Editing a minibinder against an NlpC/P60 domain protein

The chemical problem at this site was that greasy and charged surfaces lay side by side. A binder had to cover exposed hydrophobic side chains while living next to carboxylates, which are costly to strip of water. The target was an NlpC/P60 domain-containing protein from Bacteroidota, possibly just one domain of it, and the binder had 72 residues. Every structure and binding outcome I describe was computed, and none was measured.

Target sequence: MEMNQEKKAATTNKQVDKIVAAENRTIPTHSSIDIERALPIHFIYAAKLGVDVESITNFKLFQTIDEWWGTPYRMGGSTKKGIDCSAFVNTLMLAVYAINLPRTSREQYEAAAKIDDADLDEGDLVFFNTRGGISHVGVYLVNNKFVHASTSGGVMISDLNEAYWKARYKGAGRIK

Starting binder: MRLSEEDRRNLERYKERMKRELPELGNIESVDLIFSPSGDRVLIKLEVRKGGRERVYYFSIRLETLLRLARQ

Predicted starting complex, target first:
Amino acid sequence: MEMNQEKKAATTNKQVDKIVAAENRTIPTHSSIDIERALPIHFIYAAKLGVDVESITNFKLFQTIDEWWGTPYRMGGSTKKGIDCSAFVNTLMLAVYAINLPRTSREQYEAAAKIDDADLDEGDLVFFNTRGGISHVGVYLVNNKFVHASTSGGVMISDLNEAYWKARYKGAGRIK
Amino acid sequence: MRLSEEDRRNLERYKERMKRELPELGNIESVDLIFSPSGDRVLIKLEVRKGGRERVYYFSIRLETLLRLARQ
Repeated sequence: MEMNQEKKAATTNKQVDKIVAAENRTIPTHSSIDIERALPIHFIYAAKLGVDVESITNFKLFQTIDEWWGTPYRMGGSTKKGIDCSAFVNTLMLAVYAINLPRTSREQYEAAAKIDDADLDEGDLVFFNTRGGISHVGVYLVNNKFVHASTSGGVMISDLNEAYWKARYKGAGRIK
Repeated sequence: MRLSEEDRRNLERYKERMKRELPELGNIESVDLIFSPSGDRVLIKLEVRKGGRERVYYFSIRLETLLRLARQ
């Protein structure tokens, strides 16, 4: 039995090799995050995502998720006291990628370039029908996992292959 | 794969450290280290209890990285 028999698509034939080879890693000014904090976050999110610890490289993304973790859902909300799905996505995308999004999930859906599920990457938006039409949104991470403000659990990570989300899935989009 | 006695002791202490440092996953009841046949990676299995339910997490790390962390 081989649990880690191959380096999973850490390197792909697509644009990733070109990006990794480019000077995206020129000066390591970001790696000096708090060692105590960084260490738990690496393991926590590797566990939650079911991936290699070394894959947890976008520290700002995971720090922001951790900061908001468990924030309760509130329709129309945008604060730590309560936040809705599209407000959380906007908060996360702005903090991590410097991207401003429209306020509602429907507007976010219309603003995003539609992509095939096979091309999902970190930071892509995933959309669902939970209340009619495009009514829920999350941010894709890796390994079929996405982060979102869920009505039942607040800010959390969920799996696209779970029956509930799979049945409601409406597609993916990318903001450029 | 052959570990020095010091490395074995460091890893045992680190397993206990992980239980203390990862409370967000729940109460970690056990940490198992499963070494790859090639000897270069470790699969970490966490058995956790949260909200009265058992959960198991699997994730991996390079052995070299784990040993370095365990020495700290």

In the starting model, the binder's Tyr14, Met18, Leu22, Leu25, Phe59 and Leu69 gathered around a target helix bearing Phe43, Ile44, Ala46 and Ala47. The binder's third strand ran beside the target's Asp52, Val53 and Glu54. A script chose the edits, each time working from the best design so far.

1. With the edit S60T, the binder was predicted to bind more strongly. Its Ser60, on the third strand, had hydrogen-bonded to the target's Asp52 and paired backbone to backbone with Val53. Threonine kept this and added a backbone bond to the target's Val51. The pose shifted, bringing the binder's Thr65 against the target's Glu54 and its Leu69 against Ile35. Threonine retains a hydroxyl and its branched side chain favors strands, so it plausibly steadied the pairing. This became the best design so far.

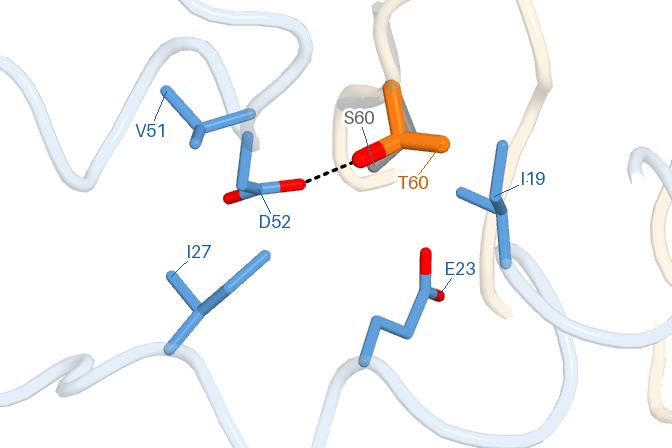
S60T near the target's Val51 and Asp52, with the old side chain in gray, the new one in orange and target residues in blue. In every panel, a dashed line is a polar contact in that particular model; the description keeps to bonds found in a majority of the models.

2. What happened with Y57R was that predicted binding fell sharply. The binder's Tyr57, also on the third strand, had rested against the target's Ala47. With arginine there, the binder could not be placed reliably, so I had no new contacts to read. A flexible cation was probably a poor substitute for a ring over that methyl group, especially with the target's Lys48 nearby. Tyrosine stayed.

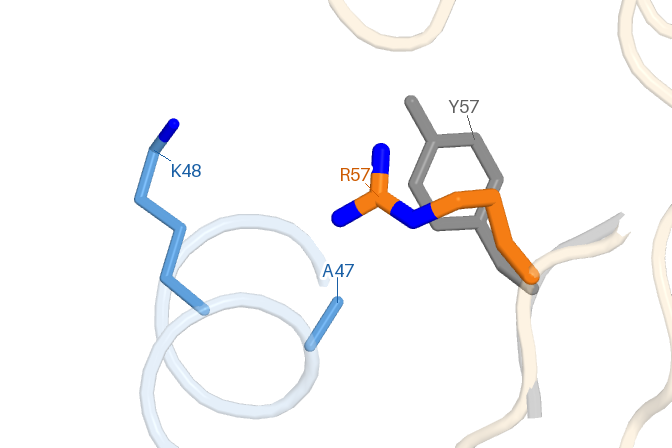
Y57R beside the target's Ala47 and Lys48.

3. The effect of R41Q with Y58R on predicted binding was strongly negative. On the binder's second strand, Arg41 had formed a salt bridge with the target's Asp52 and leaned on Glu23. On the third, Tyr58 had only grazed the target's Thr11, Ala47 and Gly50. The variant had no dependable pose and was dropped. Removing a positive charge from between acids seemed a likely cost, but I could not separate it from the loss of the ring.

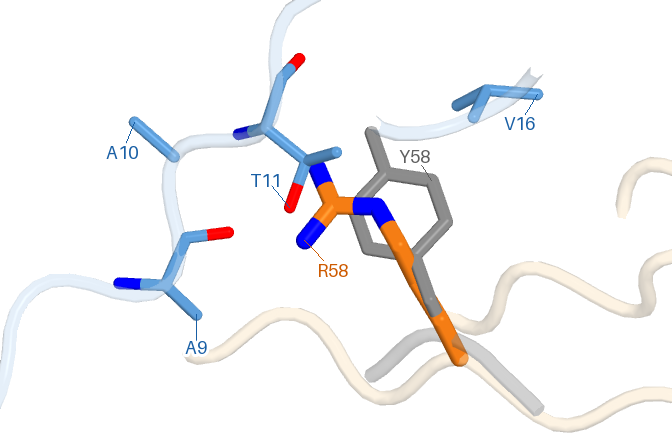
Y58R with the target's Ala9, Ala10, Thr11 and Val16.

4. Next came L69V, which was computed to be very unfavorable for binding. From the binder's second helix, Leu69 had reached the target's Ile35, Glu36 and Phe43. With valine, the model settled on no trustworthy arrangement. Valine is shorter and less comfortable in a helix, so lost reach or a weakened helix could have been responsible. Leucine was retained.

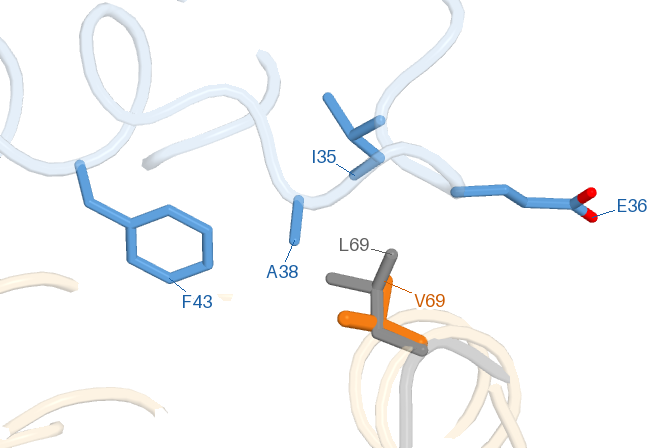
L69V with the target's Ile35, Glu36, Ala38 and Phe43.

5. When the binder carried T60W and R62H, it was predicted to bind far less strongly. On its third strand, Trp60 kept the backbone bond to the target's Val53 and reached Ile19, Val20 and Glu23, but gave up the bonds to Val51 and Asp52. His62 held the target's Glu54 as arginine had, with an added hydrogen bond. The pose shifted, and despite fresh contacts elsewhere, the binder's Tyr14, Tyr57 and Phe59 lost the target's Phe43, Ala47 and Ala46, respectively. The bulky indole may have pried the binder off that helix, though neither edit was tested alone. Both were discarded.

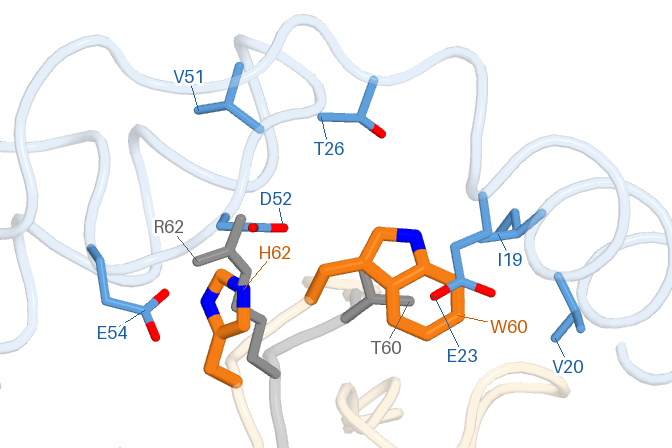
T60W and R62H with the target's Ile19, Val20, Glu23, Asp52 and Glu54.

6. With T65L, predicted binding went up. In the binder's second helix, Thr65 had touched the target's Ile35 and hydrogen-bonded to Glu54. Leucine simply lay against Glu54, and the binder's Leu69 also slipped away from Ile35. The contacts, then, did not explain the gain. Leucine's greater liking for helices was one possibility. This variant became the best design so far.

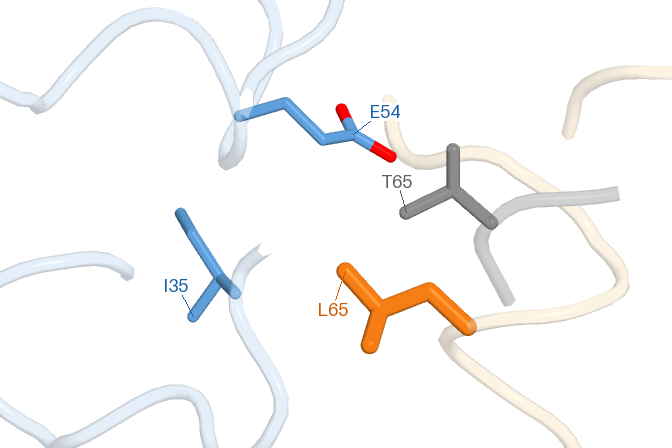
T65L beside the target's Ile35 and Glu54.

7. The computed effect of Y14F with S36N on binding was positive. In the binder's first helix, Tyr14 had sat against the target's Phe43, and phenylalanine touched Leu39 as well. Binder position 36, in a loop, made no lasting contact as either serine or asparagine, while Thr60 lost its backbone bond to the target's Val51. Shedding a hydroxyl could have suited those greasy neighbors, but the loop edit might also have contributed. Both were carried forward.

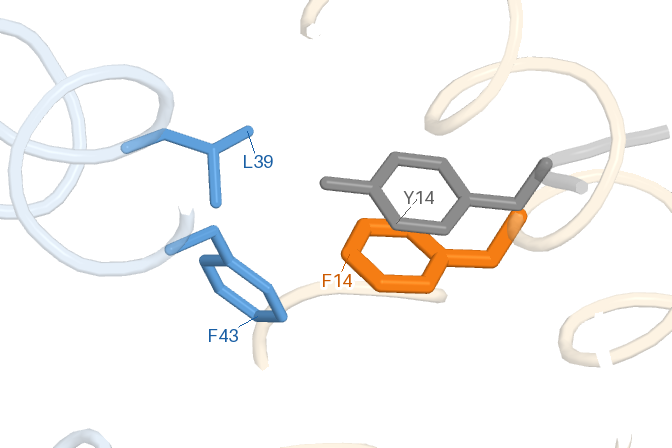
Y14F beside the target's Leu39 and Phe43.

8. The pair E21K and T60D came out as highly unfavorable for predicted binding. Glu21, in the binder's first helix, had merely brushed the target's Leu39 and Pro40, whereas Thr60 had been bonded to Asp52 and Val53. No reliable complex emerged. I suspected the aspartate, which replaced a hydrogen-bond donor with a negative charge beside the target's Asp52, but the lysine could not be cleared. Neither was kept.

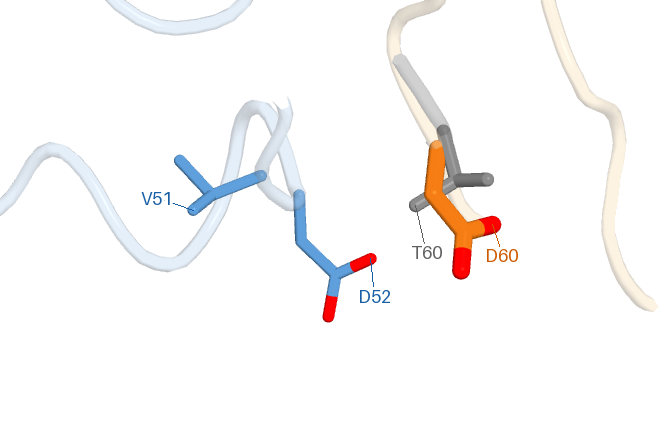
T60D beside the target's Val51 and Asp52.

9. Edited by E21F and T60Y, the binder was expected to bind much less strongly. Its Phe21 now met the target's Pro40 and Phe43. Tyr60 touched the target's Ile19 and kept the backbone bond to Val53, but lay against Asp52 without hydrogen-bonding to it. As the pose moved, the binder's Leu22 left the target's Pro40, Leu25 left Ala47, and Arg41 lost a salt bridge to Glu54. Again a large ring at 60 accompanied a displaced interface, which suggested crowding without isolating it. The variant was set aside.

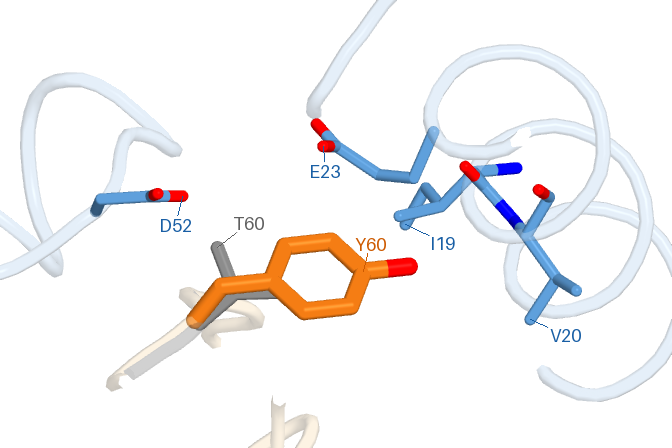
T60Y with the target's Ile19, Val20, Glu23 and Asp52.

10. What happened with E24R was that predicted binding stayed about level. Glu24, in the loop after the binder's first helix, had lain against the target's Ile44, uncomfortably near the like charge of Asp66. Arginine turned that repulsion into a salt bridge, but the Ile44 contact went, as did that between the binder's Leu25 and the target's Ala47. Better electrostatics and poorer packing may have cancelled. The best design so far was unchanged.

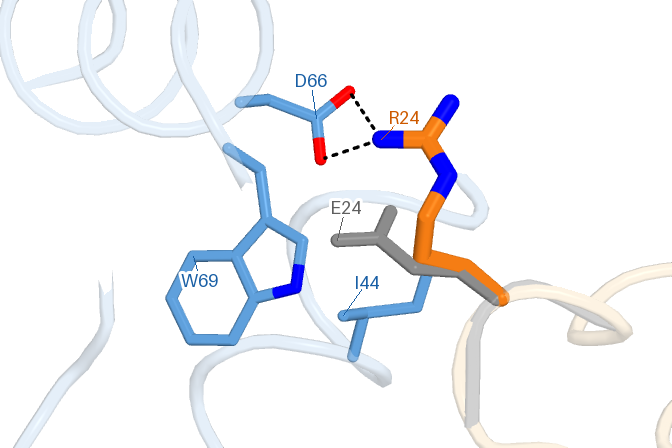
E24R with the target's Ile44, Asp66 and Trp69.

11. The effect of I28P on modelled binding was large and negative. Neither residue at this position, on the binder's first strand, made steady contact with the target, yet the binder's Leu22 lost the target's Phe43. Proline lacks a backbone amide hydrogen and restricts the chain, so I inferred a disturbance of the binder's own fold. Isoleucine stayed.

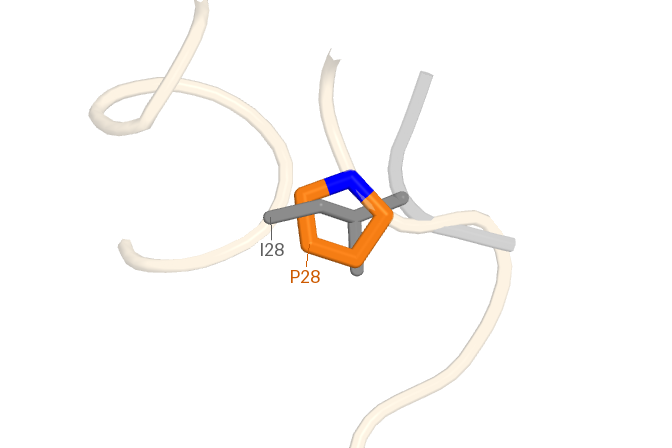
I28P, with no target residue near enough to be drawn.

12. Then came F59V, predicted to be markedly unfavorable for binding. From the binder's third strand, Phe59 had spanned the target's Phe43, Ala46, Ala47 and Val53. Valine reached only the alanines, the pose shifted, and the binder's Leu25 came away from the target's Lys48. The smaller side chain apparently left this hydrophobic hollow underfilled, and the edit was dropped.

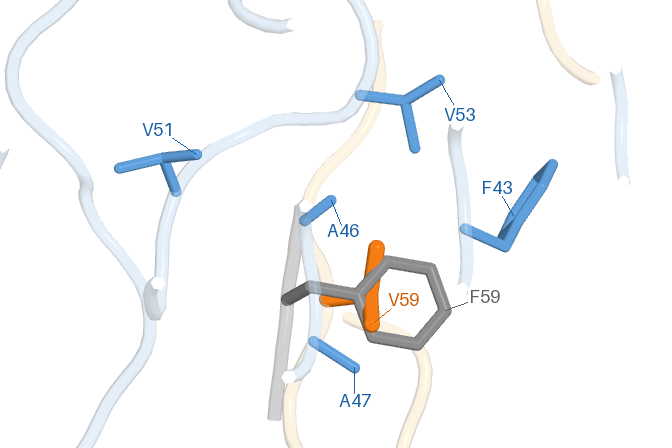
F59V among the target's Phe43, Ala46, Ala47 and Val53.

13. With F59M, the binder was predicted to bind far more weakly. Methionine reached the target's Phe43, Ala47 and Val53 but missed Ala46. The binder's Leu25 again lost the target's Lys48, and its Ile61 lost Phe43. Greasiness and length were seemingly not enough, and the flat, rigid ring may have supported the packing around it. Phenylalanine remained.

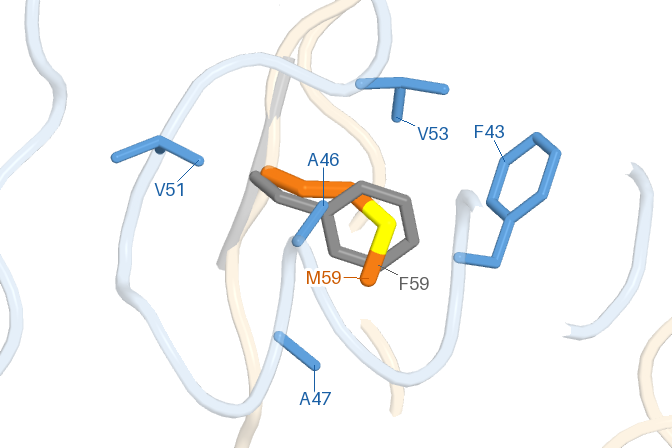
F59M among the target's Phe43, Ala46, Ala47 and Val53.

14. Under Y57A and F59E together, predicted binding dropped steeply. Both of these third-strand rings had covered the target's Ala47, and without them the binder found no convincing placement. Alanine offered little surface, and glutamate brought charge to a nonpolar hollow. Either could have been enough, and both were discarded.

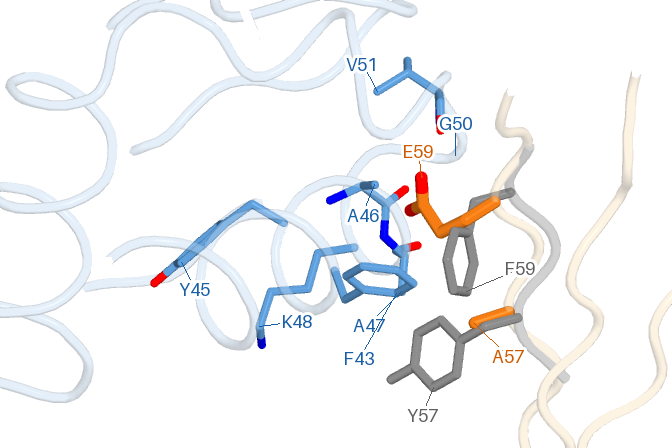
Y57A and F59E near the target's Phe43, Ala46, Ala47 and Lys48.

15. The effect of E24D with F59W on computed binding was severely negative, and the pose was too uncertain to read. Aspartate kept the binder loop's negative charge, which had lain near the target's Asp66, with less reach toward Ile44. Tryptophan may have been too large for the space phenylalanine had filled beside the target's Phe43 and Val53. I could not divide the blame, and neither edit was kept.

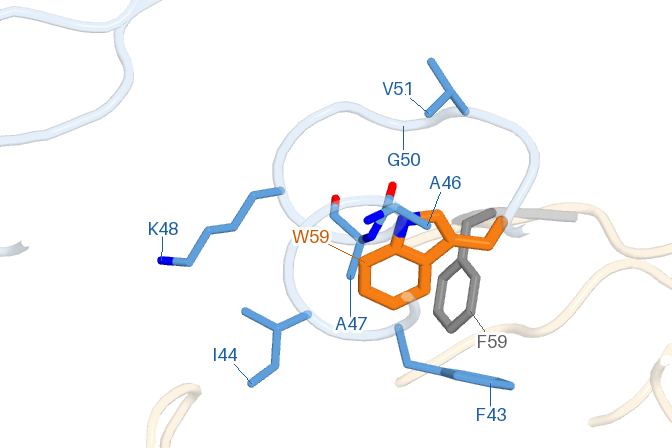
F59W near the target's Phe43, Ile44, Ala46 and Ala47.

16. The pair R17W and E24Q was predicted to be favorable for binding. In the binder's first helix, Arg17 had only skimmed the target's Leu39, whereas tryptophan spread across Ala38, Leu39, Pro40 and Phe43. The binder's Gln24 kept the target's Ile44, reached Trp69, and hydrogen-bonded to Lys48 and Asp66, its neutral amide able both to accept and to donate. The pose shifted, bringing the binder's Phe14 to the target's Ala38, Tyr58 to Thr11, and Arg41 into a salt bridge with Glu23. Both edits made chemical sense, though neither was isolated, and both were kept.

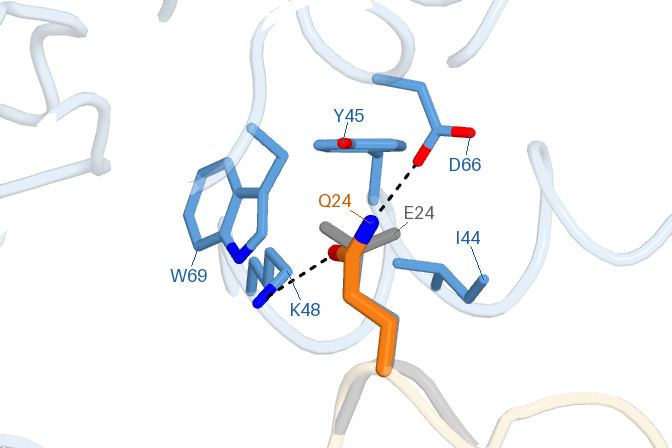
E24Q with the target's Ile44, Lys48, Asp66 and Trp69.

That variant was the best overall. It carried Y14F, R17W, E24Q, S36N, S60T and T65L, and was predicted to bind far better than the starting binder, with a confidently modelled interface.

Final binder: MRLSEEDRRNLERFKEWMKRELPQLGNIESVDLIFNPSGDRVLIKLEVRKGGRERVYYFTIRLELLLRLARQ

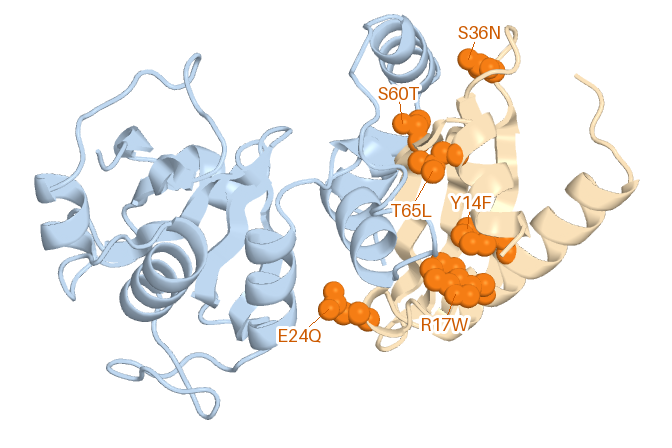
The final complex, with the target in pale blue, the binder in pale orange and the side chains that differ from the start as orange spheres.

So what did this target want? The predictions favored hydrophobic cover around its Phe43 and Ala47. That meant phenylalanine at binder position 59, tyrosine at 57 and leucine at 69, supported by Met18, Leu22, Leu25 and Ile61. Phe14 and Trp17 extended the cover, though each arrived with a second edit.

Along the target's Asp52 to Glu54, the predictions favored backbone pairing and a small hydroxyl-bearing threonine at binder position 60, with Arg41 and Arg62 facing the acids and leucine at 65. Near the target's Lys48 and Asp66, the best model had neutral glutamine at binder position 24, where a salt bridge by itself had brought no net gain.

The predictions argued against valine or methionine at binder position 59, arginine at 57, valine at 69 and proline at 28. On the weaker evidence of paired edits, they also discouraged large rings or an acid at 60, tryptophan or an acid at 59, and removing the charge at 41.